# Designing a minibinder against a SpaA-like prealbumin fold protein

An exposed β-strand offers backbone hydrogen bonds that water can satisfy just as well as a protein can. A binder has to pair with it while also accommodating the mixture of aromatic, polar and charged side chains around it. That is the problem posed here by a SpaA-like prealbumin fold domain-containing protein from a Saprospiraceae bacterium, whose sequence below may represent a single domain.

Target: MDKSSALIAVLLALLPSACQREELPSLPTEPPATYSTISVMVRLCDFSEDPFCEATTPIAGANVRIFASEKDLQFGEPVLFQKTTGGDGNARFDQLEGGRYYYLETQASQGIQASIESTPNNGIAYHEVLYFE

Starting 64-residue binder: PEEYHVPTYNTKNLSEEQEKILKSNLEEIAERIAKKKNLEILEIFELESKEGYPIFQINFRKKQ

Here is the predicted structure of the unmutated complex.
């Protein structure tokens, strides 16, 4: 199958192109702002009774900190966001940049846990932090 | 909108034997969660906490 699109492209290439890319590169399309949520649930698993962690209970009062990079997490600053879990064990972070990695540190009486979460381009990441007793 | 599901497991308060049991159970844990919540298993991997304990993480994606 022969495509005749090449002949048209050759004719158009003879037109002088204005260098408009530099003068008004437009309203380009900066990719649309995409916002996502990380919903962090902090829960306790009684491993000896529930080794598959199917009947966990929430941990209220856990501190969740979010960092932009692993290096920032290791140094403990700067903190991008910080919340304490409520009675349901949840800390919800809305309006995050979509399509990127975030580095989390969760602190509870049971310990300190590092984890990694990515945000979808537009949506929600359900991030669960499980501690053992 | 897309949904990710990511449970993480800090082994600090587990005995060495319990940690081995958890690690050996991770695939079955992932399968049970995937079936219960209608998810696809993407990967299972290990991190290290600041305190030097293994942390296991399971990444899921919502099915269709």
């Amino acid at each position: 199958m022969d495509k005749s699109s090449a002949l048209i492209a050759v004719l158009l290439a003879l037109l002088p192109s204005a260098c408009q890319r530099e003068e008004l590169p437009s309203l380009p399309t900066e990719p649309p702002a995409t916002y996502s949520t990380i919903s962090v649930m902090v829960r306790l698993c009684d491993f000896s009774e529930d080794p598959f962690c199917e009947a966990t209970t929430p941990i209220a009062g856990a501190n969740v900190r979010i960092f932009a990079s692993e290096k920032d997490l290791q140094f403990g600053e700067p903190v991008l966001f910080q919340k304490t879990t409520g009675g349901d064990g949840n800390a919800r972070f809305d309006q995050l940049e979509g399509g990127r990695y975030y580095y989390l540190e969760t602190q509870a009486s049971q310990g300190i846990q590092a984890s990694i979460e990515s945000t979808p381009n537009n949506g929600i990441a359900y991030h669960e932090v499980l501690y053992f007793e | 909108p897309e949904e990710y599901h990511v449970p993480t497991y800090n082994t600090k308060n587990l005995s060495e034997e319990q940690e081995k049991i958890l690690k050996s159970n991770l695939e079955e844990i992932a399968e049970r969660i995937a079936k219960k919540k209608n998810l696809e298993i993407l990967e299972i991997f290990e991190l290290e906490s600041k305190e030097g304990y293994p942390i296991f993480q399971i990444n899921f994606r919502k099915k269709q």

All structures and binding effects described here are computed, and none is measured. In each round, a script makes substitutions in the template, the best binder so far, and the variant is compared with that template. Substituted residues always belong to the binder.

## Round 1: H5M, L47G, K50E, E51N

H5, in the first strand, lies against target Y126, and L47, in the second, against target S115 and I116. In a loop, K50 contacts target L73 and Q74 and forms a salt bridge with E105, while E51 grazes target G111 and I112.

The variant is predicted to bind far more weakly and is dropped. It has no reliable placement on the target. Removing the leucine side chain and reversing the lysine's charge are plausible causes, but neither is isolated.

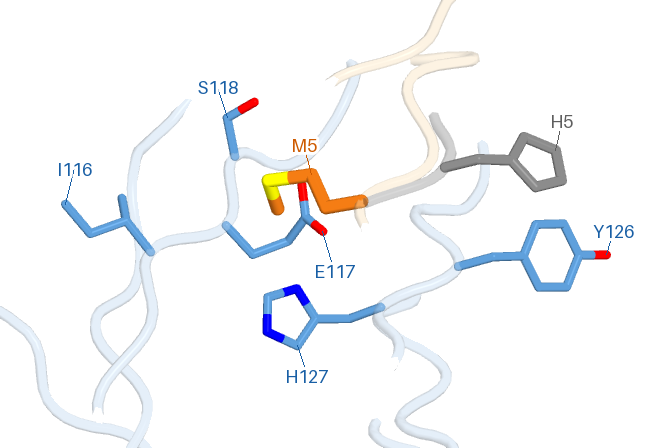
H5M near target Y126 and H127, with the old side chain gray, the new one orange and target residues blue. These views use one predicted model apiece and draw its polar contacts as dashes; some don't hold up in repeat predictions, and the text doesn't count them.

## Round 2: T8S

T8, in the first strand, pairs with the backbone of target E128 and L130, hydrogen-bonds to Q113 and the E128 backbone, and touches S115.

Computed binding goes up, and T8S enters the template. Serine keeps the strand pairing and the Q113 bonds but gives up the S115 contact and the additional bond to E128. Losing a methyl group may ease a tight fit, though no new contact accounts for the gain.

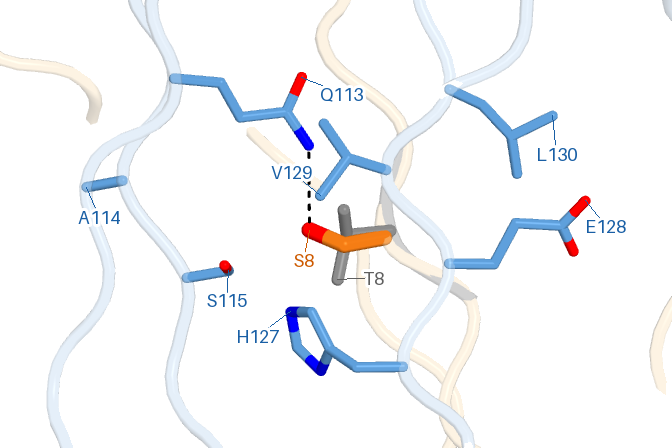
T8S among target Q113, S115, E128 and L130.

## Round 3: P7V, L22V, L47V, Q57L

P7 skims target E128 and L130, and L22, in the helix, rests on target F47 and F132. L47 meets target S115 and I116, while Q57, in the third strand, hydrogen-bonds to the I116 backbone.

The predicted effect is strongly negative, so the template stands. V7 makes fuller contact and V22 keeps both phenylalanines, but V47 and L57 lose hold of the target. Disengagement around target I116 may outweigh a new salt bridge from binder K37 to target E128.

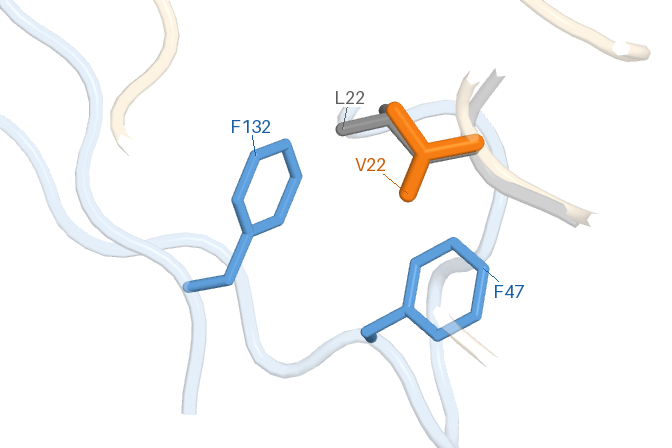
L22V beside target F47 and F132.

## Round 4: K12L

K12 is a loop residue with only glancing contact to target Q110 and G111.

This substitution is expected to reduce affinity sharply and is discarded. Leucine makes the same slight contact, but the binder shifts, and its E2 loses target P120 and its pairing with N122 and I124. The local contacts do not explain this distant change.

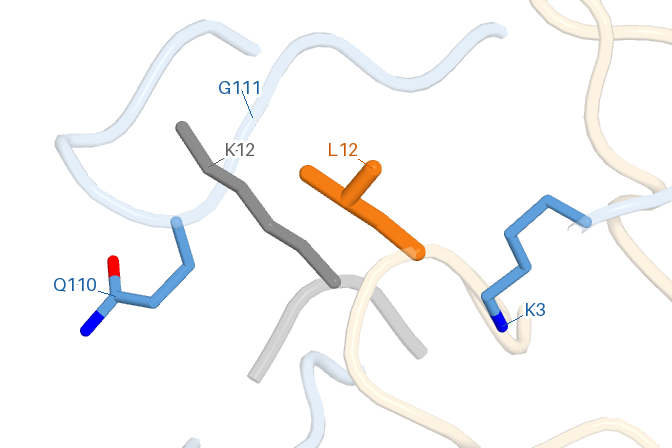
K12L near target Q110 and G111.

## Round 5: Q18L

Q18, in the helix, leans on target F47.

Computed binding falls steeply, and glutamine stays. Leucine still reaches F47, while binder S8, Y9 and N10 lose contacts with target Q113, C53 and I112, respectively. The position may suit a polar amide, so an aromatic neighbor alone is a poor reason to add a hydrophobic side chain.

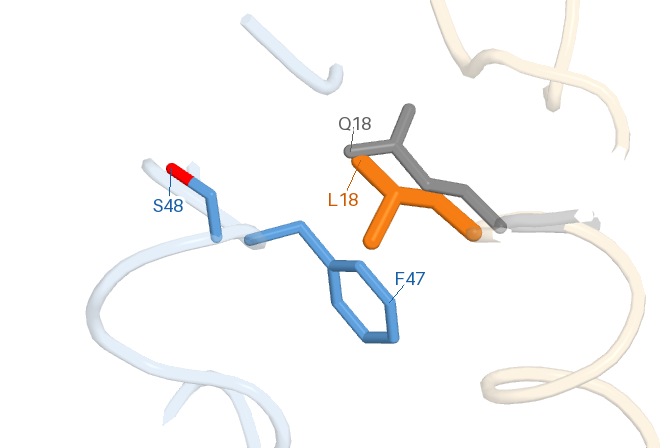
Q18L next to target F47 and S48.

## Round 6: L47I

L47 covers target S115 and I116 from the second strand.

Predicted binding is essentially unchanged, and the template keeps leucine. Isoleucine holds I116 but not S115, and binder N10 and I55 each lose an interaction with target Q113. A hydrophobic side chain large enough to reach I116 appears sufficient.

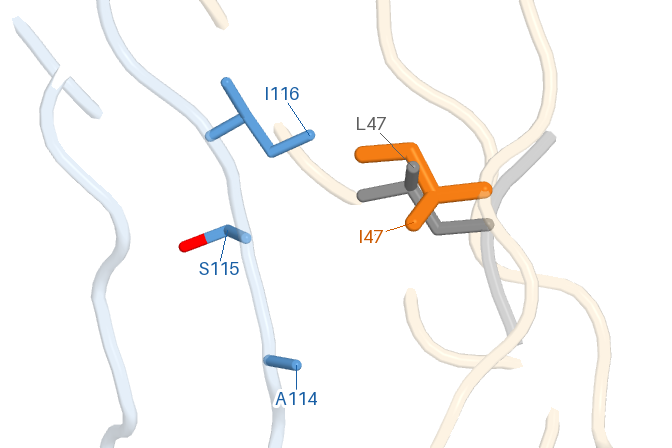
L47I alongside target A114, S115 and I116.

## Round 7: Y4M, V6A, L22I, R32H

Y4 spreads over target S118, T119, P120 and A125, V6 touches target E117, and both take part in strand pairing. In the helix, L22 meets target F47 and F132, and R32 lies on target F52 while forming a salt bridge with E54.

The set is rejected, with much weaker predicted binding. No dependable bound arrangement emerges. Losing an aromatic ring, a strand-favoring valine and a full positive charge together probably removes too much support, though their shares are unknown.

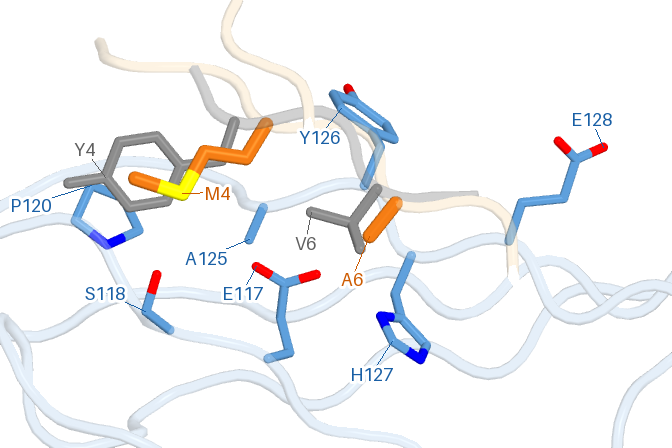
Y4M and V6A near target E117, P120, A125 and Y126.

## Round 8: N10V, E28D, R32P, L47G

N10 hydrogen-bonds to target I112 and Q113, touches Y131 and pairs with L130. E28 and R32 flank target F52, with R32 also bridging to E54, and L47 contacts target S115 and I116.

Computed binding drops heavily, and nothing is carried forward. The binder sits differently: V10, D28 and G47 have no lasting contacts, and P32 meets target Q74. Proline may disrupt the helix, and valine cannot replace asparagine's side-chain hydrogen bonds.

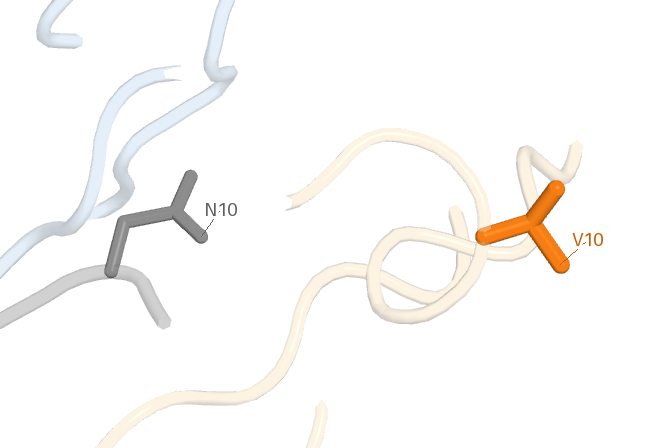
N10V, with no target residue close enough to be drawn.

## Round 9: Q57M

Q57 hydrogen-bonds to the backbone of target I116.

The variant is predicted to bind much more weakly and is set aside. Methionine rests against I116 without that bond, and binder S8 and N10 lose backbone bonds to target Q113. Together with Q57L in round 3, this suggests that an exposed target backbone group needs a polar partner.

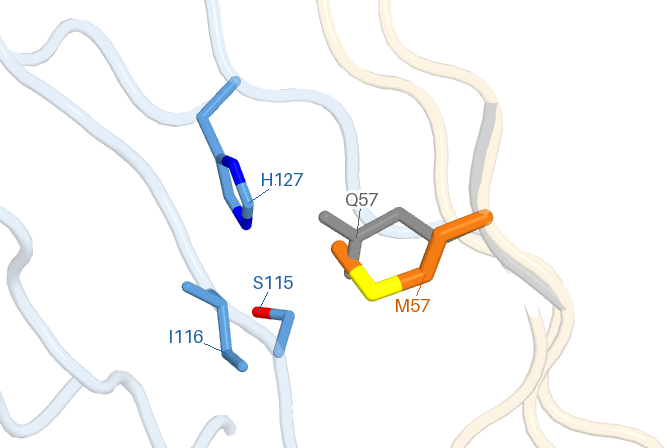
Q57M by target S115, I116 and H127.

## Round 10: I21E

I21, in the helix, lies against target F47.

The predicted effect is positive, so I21E joins T8S in the template. Glutamate keeps the F47 contact, and binder E51 now settles against target I112. Glutamate favors helices more than isoleucine does and may touch the ring through its methylenes while leaving its charge in water.

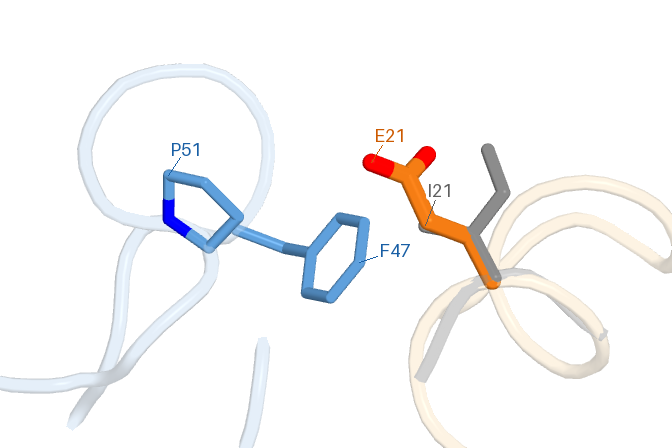
I21E near target F47 and P51.

## Round 11: L22W

L22 fits against both target F47 and F132.

Tryptophan is expected to reduce affinity greatly and is not kept. It touches both rings, but binder E2 loses target P120 and its pairing with N122 and I124. The bulky indole may push the binder enough to loosen the distant end of its first strand.

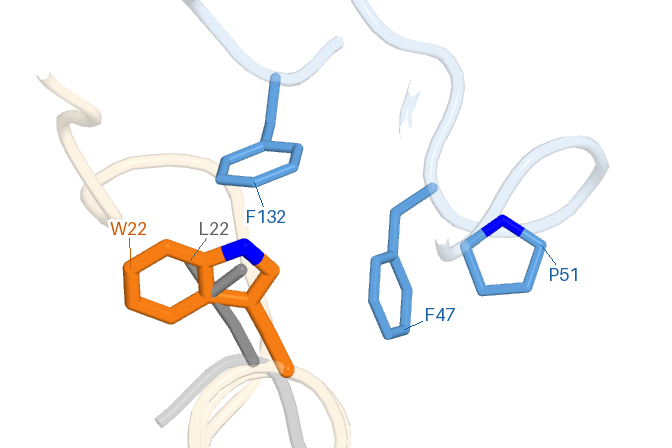
L22W with target F47, P51 and F132.

## Round 12: E48Q, S49I, K50R, E51D

In the second strand, E48 has no stable target contact and S49 just brushes target I112. K50 engages target L73, Q74 and E105, while E51 touches target I112 and hydrogen-bonds to its backbone.

Computed binding goes down a long way, leaving the template as it is. The binder moves, with Q48 grazing target E70 and I49 meeting L73, Q74, A114 and S115. R50 retains only the salt bridge, D51 scarcely reaches I112, and S8 loses its bonds to target Q113. The new contacts seem to come at the expense of the original fit.

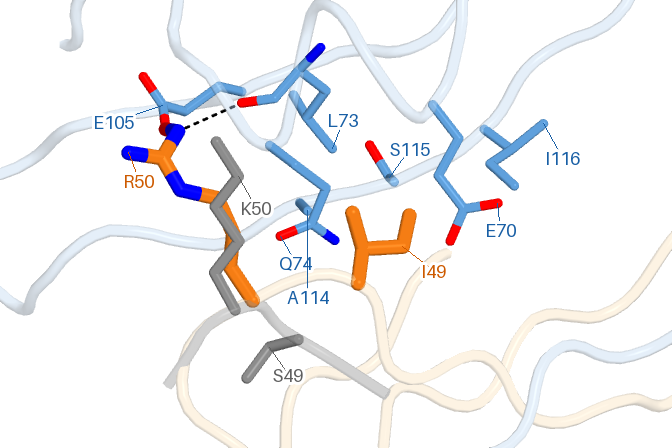
K50R and S49I among target L73, Q74, E105, A114 and S115.

## Round 13: Y4S, N10L, K50E, E51D

Y4 covers target S118 through P120 and A125, and N10 hydrogen-bonds to target I112 and Q113. K50 bridges to target E105 beside L73 and Q74, and E51 holds target I112.

The variant is predicted to bind more weakly and is not adopted. S4 keeps only backbone pairing with Y126, and L10 stays in contact but loses the I112 and Q113 bonds. E50 brings a like charge close to E105, and D51 disengages. Any of these could contribute.

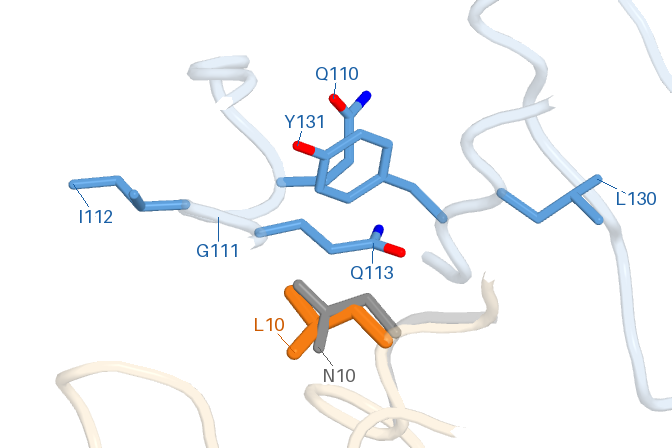
L10 from the N10L substitution near target I112, Q113, L130 and Y131.

## Round 14: E51R

E51 lies against target I112 and hydrogen-bonds to its backbone.

The predicted effect is large and negative, so glutamate remains. Arginine keeps touching I112 and gains a salt bridge to target E105, but the backbone bond disappears and binder K50 loses target L73. Two neighboring cations may compete for E105 and distort the loop.

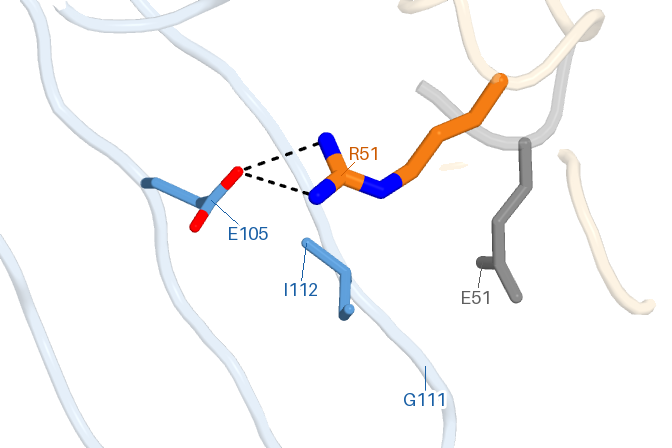
E51R close to target E105, G111 and I112.

## Round 15: E2D

E2 touches target P120, hydrogen-bonds to the N121 backbone and pairs with N122 and I124.

Computed binding holds about level, and the template retains E2. The shorter aspartate loses only the N121 bond, suggesting that backbone pairing matters more here than side-chain reach.

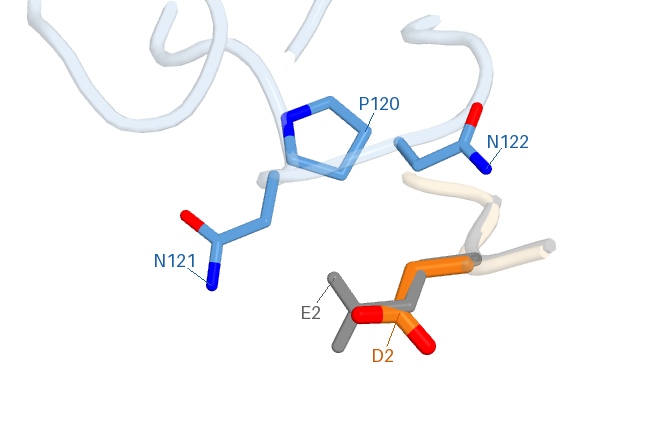
E2D beside target P120, N121 and N122.

## Round 16: P1Q, P7A, E19V, N25L

P1 lightly contacts target N122 and G123, as P7 does target E128 and L130. In the helix, E19 makes no persistent target contact and N25 lies against target F52.

This set is expected to enhance affinity and becomes the template. Q1 sits more fully against N122 and G123, A7 remains marginal, V19 stays off the target, and L25 keeps F52. Leucine may suit that ring better, and removing prolines may relax the strand, but no substitution is isolated. Binder S8 and N10 lose backbone bonds to target Q113 and Y9 loses C53, so similar losses in earlier rounds cannot by themselves explain those outcomes.

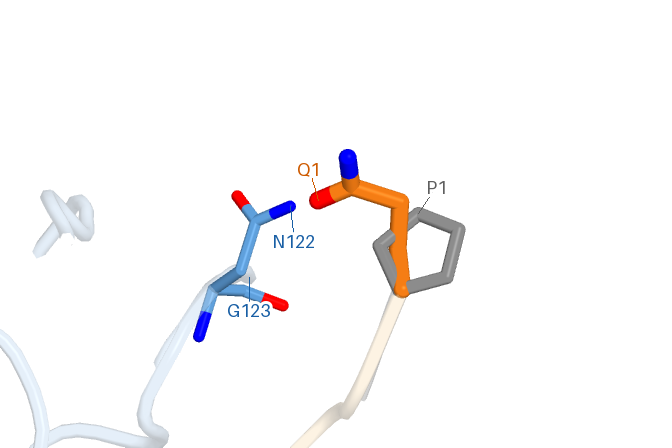
P1Q next to target N122 and G123.

## The resulting design

The best design carries P1Q, P7A, T8S, E19V, I21E and N25L. It is predicted to bind far more tightly than the starting binder, with a confidently modelled interface.

Final binder: QEEYHVASYNTKNLSEEQVKELKSLLEEIAERIAKKKNLEILEIFELESKEGYPIFQINFRKKQ

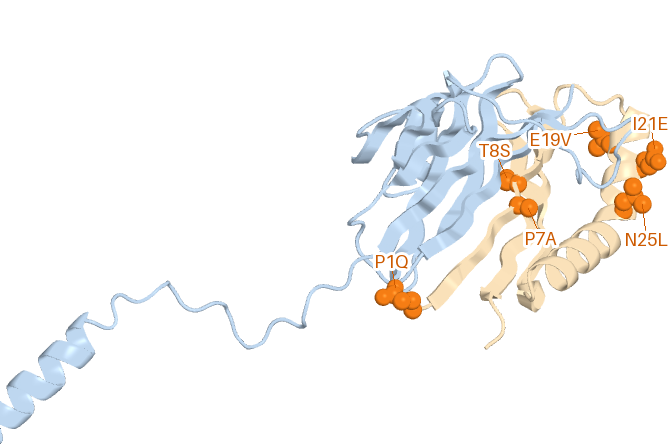
The whole final complex, with the target pale blue, the binder pale orange and side chains that differ from the start as orange spheres.

## What this target wants from a binder

The predictions favor a first strand paired with target N122 through L130, with serine over threonine at binder position 8 and either glutamate or aspartate at 2. Y4 supplies broad coverage and N10 polar bonds, although both are changed only in combinations.

Against target F47, F52 and F132, the favored helix presents moderately sized hydrophobic residues, L22, L25 and I29, bordered by polar Q18 and E21, with R32 bridging to target E54. Near target I116, the predictions favor leucine or isoleucine at binder position 47 and a hydrogen-bonding Q57. In the loop, they favor K50 facing target E105 and E51 holding target I112.

They argue against leucine at 12 or 18, tryptophan at 22, arginine at 51 and methionine at 57. With less certainty, because these occur only in combinations, they also disfavor a small residue at 47, an acid at 50 and proline within the helix.